Q: The target is a bacterial ferric uptake regulator of the Fur family: MQQRDNRLTALKLEQFKETCKSHQIKLTPQRLLIYEELMTTDEHPSTDMLYQRVRTIFPTISFDTVNRTLLTFHELGLAEIVGGTGNSKRFDGDTTKHHHFQCLKCKKIFDVNYEPYNQLEVSQELEERFQVLRANVYLEGYCDQCKE

The starting binder is an antibody Fv: VH: DVQLQESGPSLVKPSQTLSLTCSVTGDSSGNRAYSWIRKFPGNRLEYMGYVRKREGSYYNPSLKSRISITRDTSKNQYYLDLNSVTTEDTATYYCANFNGIYWGQGTLVTVSA VL: DIVLTQSPATLSVTPGNSVSLSCRASQSLELHLHWYQQKSHESPRLLIKYAALVLSGIPSRFSGSGSGTDFTLSINSVETEDFGMYFCQQSSSWPPTFGGGTKLEIK

A model of the two together, with the target as the first chain:
Amino acid sequence: MQQRDNRLTALKLEQFKETCKSHQIKLTPQRLLIYEELMTTDEHPSTDMLYQRVRTIFPTISFDTVNRTLLTFHELGLAEIVGGTGNSKRFDGDTTKHHHFQCLKCKKIFDVNYEPYNQLEVSQELEERFQVLRANVYLEGYCDQCKE
Amino acid sequence: DVQLQESGPSLVKPSQTLSLTCSVTGDSSGNRAYSWIRKFPGNRLEYMGYVRKREGSYYNPSLKSRISITRDTSKNQYYLDLNSVTTEDTATYYCANFNGIYWGQGTLVTVSA
Amino acid sequence: DIVLTQSPATLSVTPGNSVSLSCRASQSLELHLHWYQQKSHESPRLLIKYAALVLSGIPSRFSGSGSGTDFTLSINSVETEDFGMYFCQQSSSWPPTFGGGTKLEIK
């Protein structure tokens, strides 16, 4: 009901604030703006993409500030790094467990919600050999706009 | 250049449902959430709620039993339904993106018999 | 709900003079306070986010300060285009709420 909806909204905001406080990360206006823009985009931006977006809002922001902030968010578990190859990292503010597809032509990254991928089995051999912390599915190909 | 445009009836009778549409064009930034805000006569602003493109809707508790905010992401349209309206729901209704940078022009909805 | 009290309700000023508008919150917002301008027959225009971030396209005569419960919007050398309503809005706690506004008018 309405109180549950309010609690969920407050929990997300409070989780962000609590995470920053527990790691002695000051809440600055710039960090708050960067987090808001990361959370309000459906894109999976690189540092440069997010910098360009934030700069249209707050023109004196530096690239270094955006980059350091995104890396800090990743260290704190507030953002995930998505996709792997290439010169720039792609970030996702939605840290819920889900998977991704990248179009090799337009480079867009799409969320993939398919429950069987959440049940990926890591072999006993690998678990004995390595400490596996995460397993995600990353698909590559051509999206509906680019396949022809 | 993100543009938002509210549309719907300008006159609604008491007890009916007020239904408005927000049409969004030019959104290349991938905004994930859109809000409805209203301004009453006398310059009082009320945040009604918002909807995320991929997740649920969040409502002001003052409206909880009467409000529905939904979306059609293929059309990039966002909808407000306010049930059981009274003359106290007369207001200018705005849609905006969640961070408050882009606003529609607003649409005046009068509730009267 | 968090109550935002704006003062004064009306501020009469001669163009060229500087003004400060106050927004006081019923509980700490930290930095989650935003400022809007709304002129007659226009949509609200976001001026400042997170207390002090002046948005792109906003004249440099606008600035914001404060944290916690006390926030100030300052306009240095008011111009005739600045007259209208000014609202603060909090995003610290659900639901977001607005202040009652300050009307900036010509003296």
């Amino acid at each position: 009901m309405q109180q549950r909806d309010n609690r969920l909204t407050a929990l997300k905001l409070e989780q962000f604030k609590e995470t920053c406080k527990s790691h002695q990360i000051k809440l600055t206006p710039q960090r708050l703006l960067i987090y808001e823009e990361l959370m309000t985009t459906d894109e999976h931006p690189s540092t440069d993409m997010l910098y360009q977006r934030v700069r249209t809002i707050f023109p004196t922001i530096s690239f270094d500030t955006v980059n350091r902030t995104l890396l800090t968010f990743h260290e704190l578990g507030l953002a995930e790094i998505v996709g792997g190859t290439g010169n720039s990292k792609r970030f996702d503010g939605d840290t819920t467990k889900h998977h991704h597809f990248q179009c090799l032509k337009c480079k867009k990254i799409f969320d993939v919600n398919y429950e069987p991928y959440n049940q990926l089995e890591v072999s006993q051999e690998l678990e004995e050999r390595f400490q596996v912390l995460r397993a995600n599915v990353y698909l590559e190909g051509y999206c509906d706009q680019c396949k022809e | 250049d993100v543009q938002l445009q509210e549309s719907g009836p300008s006159l609604v009778k008491p007890s009916q449902t007020l239904s408005l549409t927000c049409s969004v064009t030019g959104d290349s930034s991938g905004n994930r959430a859109y809000s409805w805000i209203r301004k009453f006569p006398g310059n009082r602003l009320e945040y009604m709620g918002y909807v995320r493109k991929r997740e649920g809707s969040y409502y002001n508790p003052s409206l909880k039993s009467r409000i529905s905010i939904t979306r059609d992401t293929s059309k990039n349209q966002y909808y407000l339904d306010l049930n059981s309206v009274t003359t106290e729901d007369t207001a200018t209704y705005y849609c905006a993106n969640f961070n408050g940078i882009y606003w529609g022009q607003g649409t005046l909805v009068t509730v009267s018999a | 709900d968090i109550v935002l009290t704006q003062s004064p309700a009306t501020l009469s000023v001669t163009p060229g003079n500087s003004v400060s508008l106050s927004c006081r919150a019923s509980q700490s917002l930290e930095l989650h306070l935003h400022w809007y301008q709304q002129k007659s027959h226009e949509s609200p225009r976001l001026l400042i986010k997170y207390a002090a971030l002046v948005l792109s396209g906003i004249p440099s005569r606008f600035s914001g300060s404060g944290s916690g419960t006390d926030f100030t919007l300052s306009i240095n050398s008011v111009e005739t285009e600045d007259f209208g309503m000014y609202f603060c809005q909090q995003s610290s706690s659900w639901p977001p709420t607005f202040g009652g506004g300050t009307k900036l008018e010509i003296k």

Where do they meet?

A: Numbering here runs sequentially along each chain, with no antibody scheme. The light chain covers a largely nonpolar patch of target P29, L32, L33, I57 and F58, bordered by target K17 and E36. The heavy chain brings basic side chains to the acidic surface around target D42. All structures and binding effects discussed here are computed, not measured.

Q: The first candidate is heavy S29->Y, in CDR-H1, where serine hydrogen-bonds to target R53. What happens?

A: Predicted affinity stays about level, so serine remains. Tyrosine keeps the hydrogen bond and rests against target E43 and R53, but this extra contact brings no evident benefit.

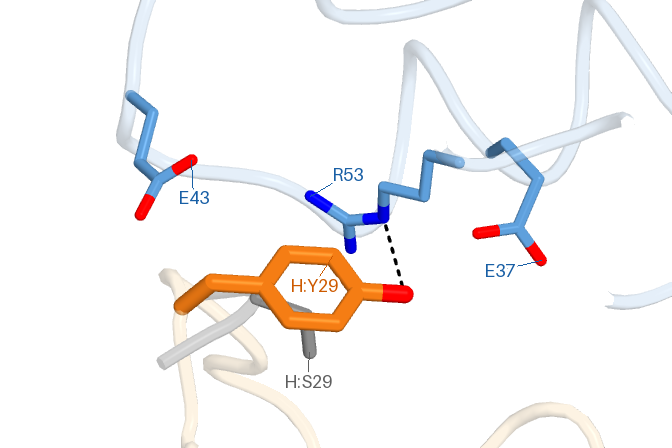
Heavy S29->Y is shown near target E37, E43 and R53, with the old side chain gray, the new one orange and target residues blue. Here and below, any dashes link polar atoms that lie close in one sampled model; the text goes by what most predictions agree on, which may be fewer bonds.

Q: What about light L31->T with light Y50->F? The CDR-L1 leucine lies against target T28, P29 and L32. The CDR-L2 tyrosine covers target P29, L32, L33 and E36, and hydrogen-bonds to E36.

A: Predicted binding is weaker, and the pair is dropped. No reliable pose emerges. Threonine offers less nonpolar surface and phenylalanine lacks the hydroxyl for target E36, so either could be responsible.

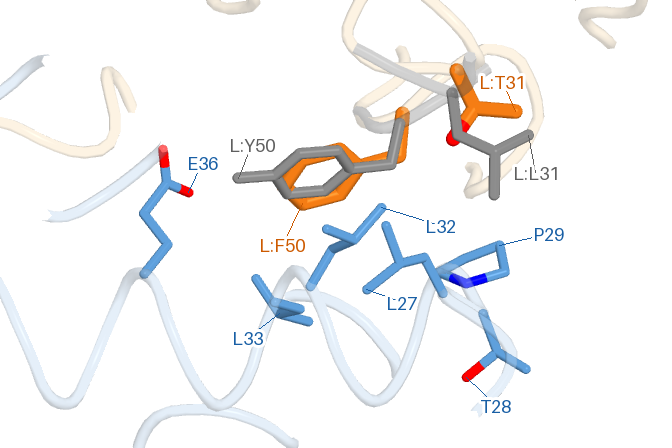
Light L31->T and Y50->F appear with target T28, P29, L32, L33 and E36.

Q: And light Y50->N with heavy N99->K, which replaces a CDR-H3 asparagine hydrogen-bonded to target E37?

A: This candidate scores below the starting design, and its placement is uncertain. Lysine might seem suited to a glutamate, but its effect cannot be separated from losing the tyrosine ring, whose broad contact asparagine is probably too small to reproduce.

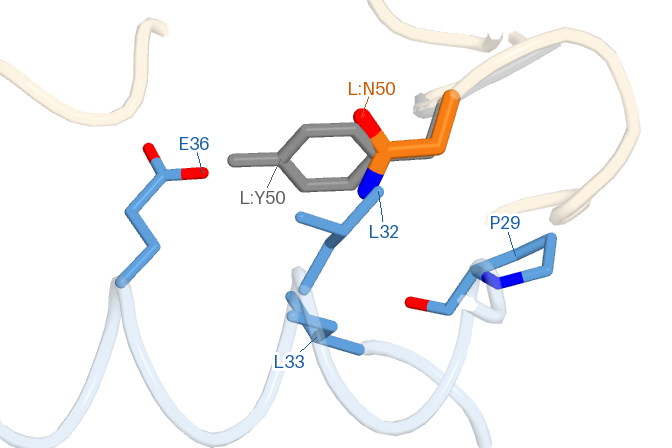
Light Y50->N is laid onto the earlier design's pose, beside target P29, L32, L33 and E36.

Q: Next come light L53->W and S92->A. The CDR-L2 leucine touches target P29, Q30, L33 and F58, and the CDR-L3 serine hydrogen-bonds to target K17.

A: Predicted affinity decreases, with no dependable structure to inspect. Tryptophan may crowd the leucine's niche, while alanine cannot make the side-chain hydrogen bond. Neither is kept.

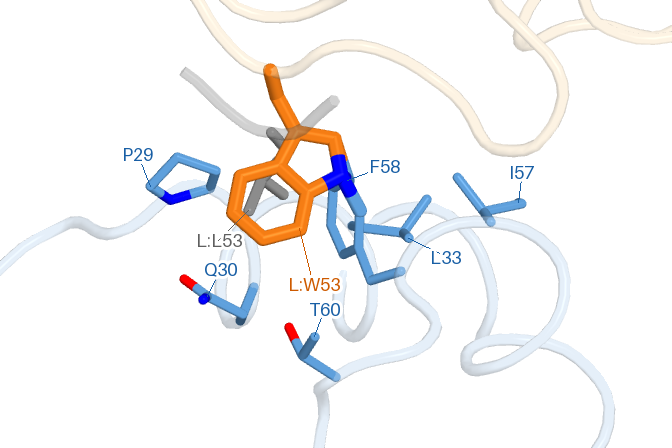
Light L53->W is drawn with target P29, Q30, L33, I57 and F58.

Q: How does light L31->F fare alone, at the position facing target T28, P29 and L32?

A: It is predicted to weaken binding, so leucine stays. The pose is unresolved, but because this is a lone substitution, it suggests that being hydrophobic is not enough here. A flat ring may fit less well than a branched chain.

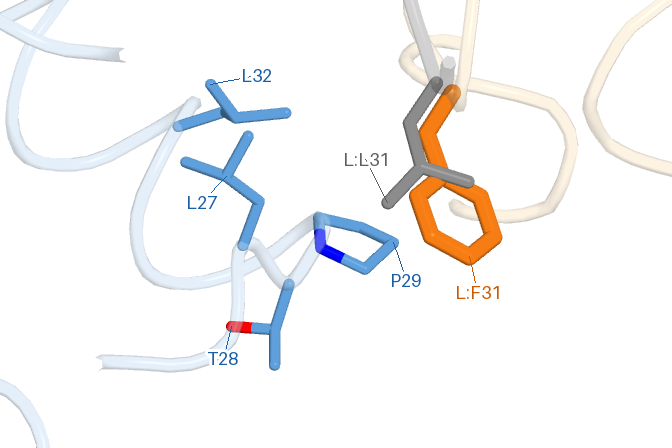
Light L31->F is shown beside target L27, T28, P29 and L32.

Q: Suppose heavy N99->F comes with light V54->S. The asparagine bonds to target E37, and the CDR-L2 valine only grazes target I57 and F58.

A: The pair scores below the starting design and yields no trustworthy pose. Putting a nonpolar ring in place of a glutamate's hydrogen-bond partner is a plausible cost, though the serine could also matter.

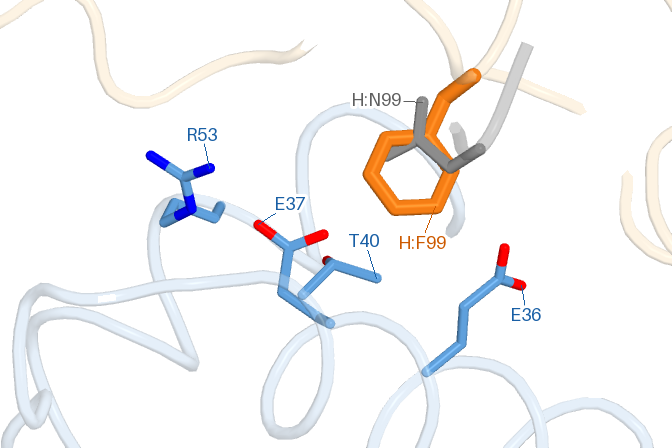
Heavy N99->F appears among target E36, E37, T40 and R53.

Q: What does light H32->I do? This CDR-L1 histidine rests on target L32.

A: Predicted affinity increases, making this the best design so far. Isoleucine touches target L13 as well as L32, and an aliphatic side chain probably suits those leucines better than a polar ring does. CDR-H1 contacts also shift, with heavy N31 engaging target D42 and E43 as heavy R32 loses packing, so the effect may not be purely local.

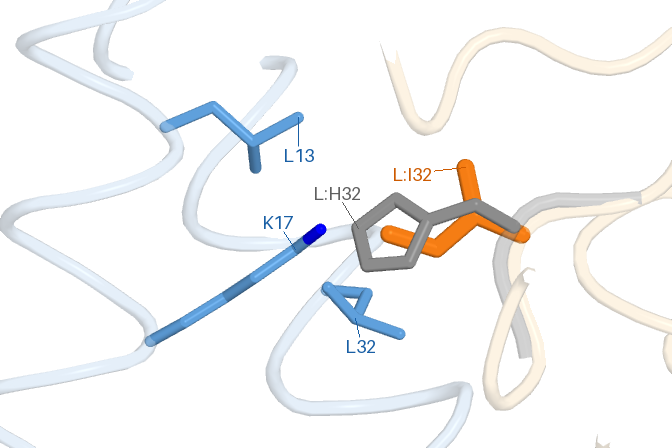
Light H32->I is drawn with target L13, K17 and L32.

Q: On that background, take heavy F98->V, light L55->Y and light S92->F. The old residues contact target E36 and T40, target I57, and target K17, respectively.

A: Predicted binding is weaker, and none is carried forward. Valine hardly reaches target T40. Phenylalanine lies against target K17 without the hydrogen bond. Tyrosine adds contact with target T56, but neighboring light S56 loses its backbone bond to target I57. Any of these losses could contribute.

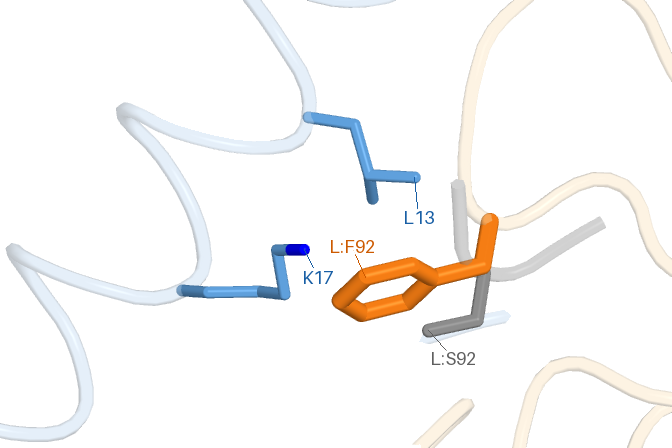
Light S92->F is shown with target L13 and K17.

Q: And light S91->D, where a CDR-L3 serine just brushes target L13?

A: It scores about even with the best design so far, and serine is retained. Aspartate brings a negative charge near target E36, and heavy F98 loses contact with that glutamate. Both look unfavorable, so the contacts do not explain the unchanged result.

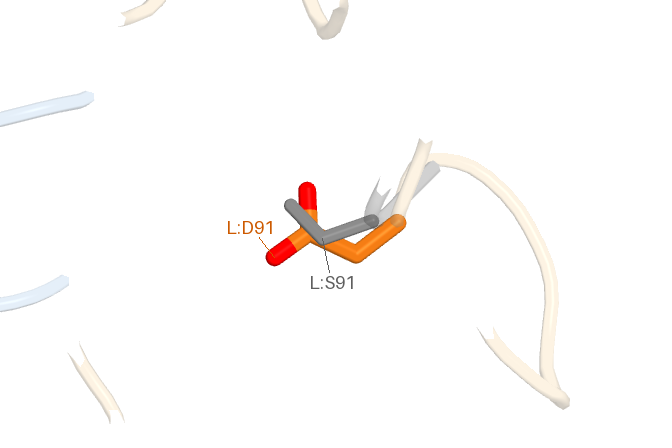
Light S91->D is shown with no target residue close enough to draw.

Q: Now heavy G56->L and F98->Y. The CDR-H2 glycine scarcely meets target R4, while the CDR-H3 phenylalanine sits against target E36 and T40.

A: Together they are predicted to strengthen binding, and both enter the best design so far. Leucine packs against target R4. Tyrosine preserves the ring's contacts and adds a hydroxyl that may suit these polar surroundings. Heavy G30 also regains a backbone bond to target D42, and heavy N31 shifts to target T40. Neither substitution can be credited alone.

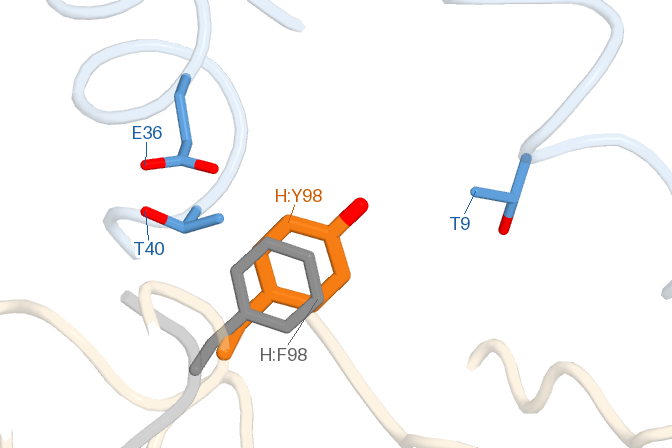
Heavy F98->Y appears beside target T9, E36 and T40.

Q: What of heavy N31->R and K53->Y? The asparagine now hydrogen-bonds to target T40, and the CDR-H2 lysine touches target D42 and forms salt bridges with target D92 and D111.

A: Predicted affinity decreases, so both are set aside. Arginine pairs with target D42 and bonds to the backbone of target I109, while tyrosine lies along target T40, T41 and D42. However, the lysine's salt bridges and the backbone bond from heavy G30 disappear, and heavy R32 approaches the like-charged target R53. Those costs probably outweigh the additions.

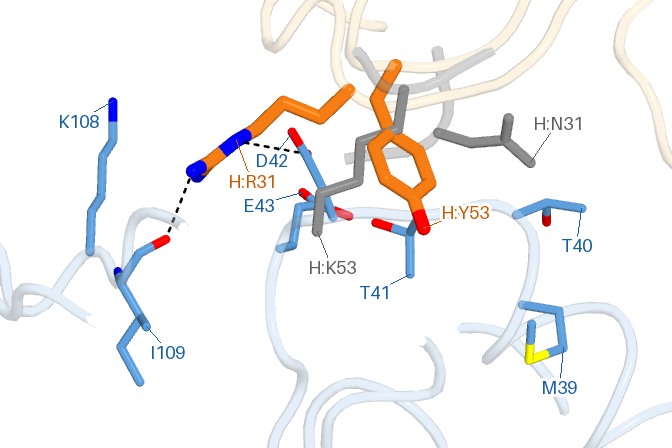
Heavy N31->R and K53->Y are shown near target T40, T41, D42, E43 and I109, with the old binder laid onto the new pose.

Q: Consider heavy R54->K, heavy Y98->Q and light L53->A. The CDR-H2 arginine pairs with target D94 and hydrogen-bonds to target T96 and H98. The tyrosine touches target E36 and T40, and the leucine target P29 and F58.

A: This candidate falls below the best design so far and is discarded. Lysine and glutamine make only marginal contact, whereas alanine still reaches target P29 and F58. Losing the arginine's network or the aromatic ring could account for it, and the smaller alanine may contribute too.

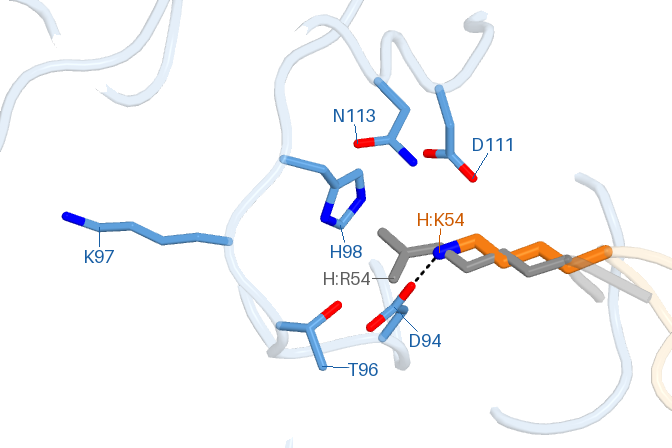
Heavy R54->K is drawn with target D94, T96, H98 and D111.

Q: How about light S92->N, W94->F and P96->Y, all in CDR-L3? Serine bonds to target K17, tryptophan touches target T9, and proline has no lasting target contact.

A: Predicted binding is stronger, and all three join the best design so far. Asparagine keeps a hydrogen bond to target K17, but neither aromatic residue touches the target consistently. Heavy R52 gains a bond to the backbone of target M39 and heavy Y58 meets target A10, while heavy L56 leaves target R4. The benefit may be indirect, through a change in how the two chains sit together.

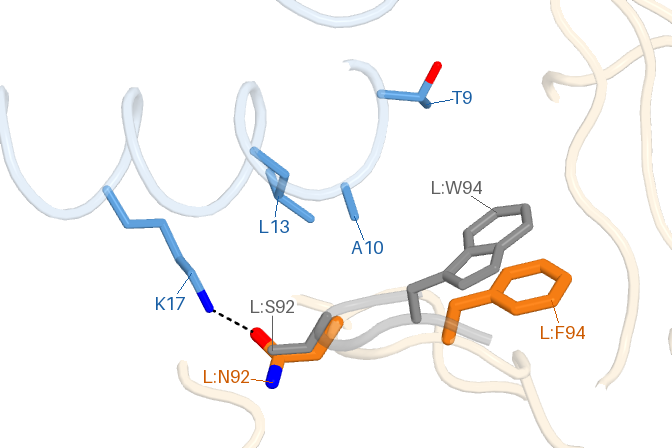
Light S92->N and W94->F appear with target T9, A10, L13 and K17.

Q: What follows from light L31->G, with leucine still against target T28, P29 and L32?

A: The substitution is predicted to weaken binding, and leucine stays. Glycine makes no steady contact, and the recent contacts of heavy R52 and Y58 vanish, although light E30 gains a salt bridge to target K21. Since phenylalanine also lowers predicted affinity, this spot seems to favor leucine's size and shape.

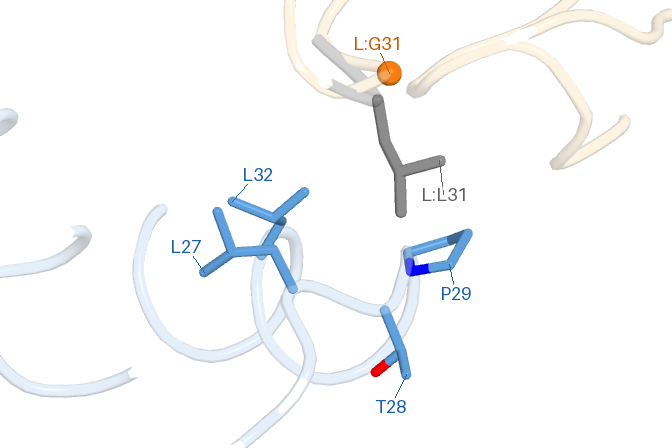
Light L31->G is shown beside target L27, T28, P29 and L32.

Q: And heavy R54->K with Y58->E? In this design the arginine only skims target D94 and N113, and the CDR-H2 tyrosine rests on target A10.

A: Predicted affinity hardly moves, and the pair is not adopted. Lysine forms a salt bridge with target D94, while glutamate makes only faint contact with target T9 and A10. Gain and loss may cancel, or both positions may matter little here.

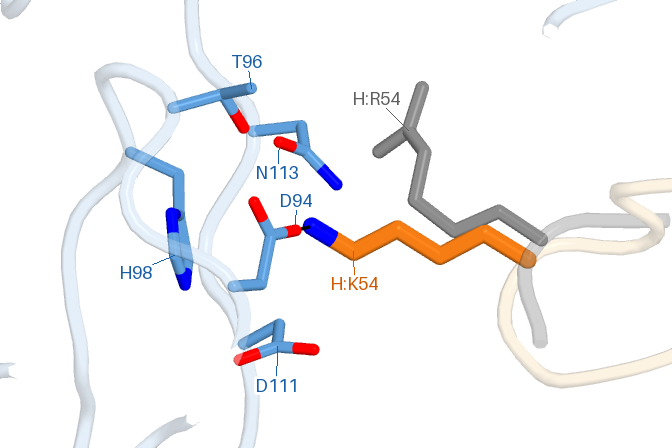
Heavy R54->K is drawn near target D94, T96, H98, D111 and N113.

Q: Which design comes out best overall?

A: It carries heavy G56->L and F98->Y with light H32->I, S92->N, W94->F and P96->Y. Its predicted binding is far stronger than the starting design's, and its modelled interface is moderately confident.

Its sequence is: VH: DVQLQESGPSLVKPSQTLSLTCSVTGDSSGNRAYSWIRKFPGNRLEYMGYVRKRELSYYNPSLKSRISITRDTSKNQYYLDLNSVTTEDTATYYCANYNGIYWGQGTLVTVSA VL: DIVLTQSPATLSVTPGNSVSLSCRASQSLELILHWYQQKSHESPRLLIKYAALVLSGIPSRFSGSGSGTDFTLSINSVETEDFGMYFCQQSNSFPYTFGGGTKLEIK

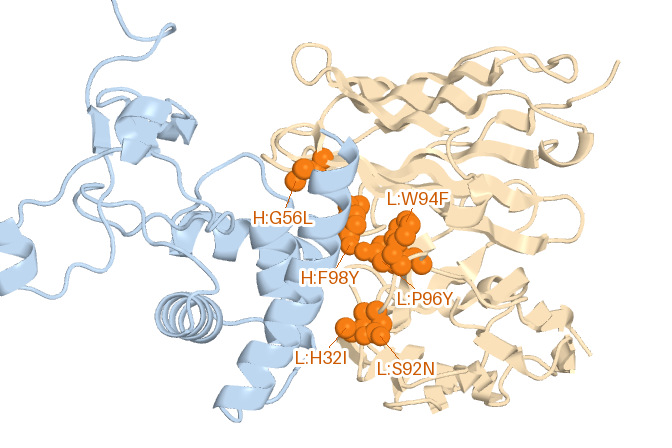
The final complex shows the target in pale blue, the binder in pale orange and the side chains that differ from the start as orange spheres.

Q: What does this target want from a binder?

A: The predictions favor well-fitted nonpolar side chains over target P29, L32, L33 and F58. The clearest evidence is for leucine at light 31 and isoleucine at light 32. Light L53 and Y50 complete that cover, with the tyrosine also bonding to target E36.

The remaining preferences are less certain because they come from combined substitutions. They are an aromatic ring at heavy 98 against target E36 and T40, asparagine at heavy 99 for target E37, a small hydrogen-bonding residue at light 92 for target K17, and lysine at heavy 53 for target D92 and D111. The better-scoring models also retain backbone bonds to target D42 and I57.

The predictions argue against glycine or phenylalanine at light 31 and, more tentatively, against removing the ring or hydroxyl of light Y50, or giving up established hydrogen bonds and salt bridges for extra bulk.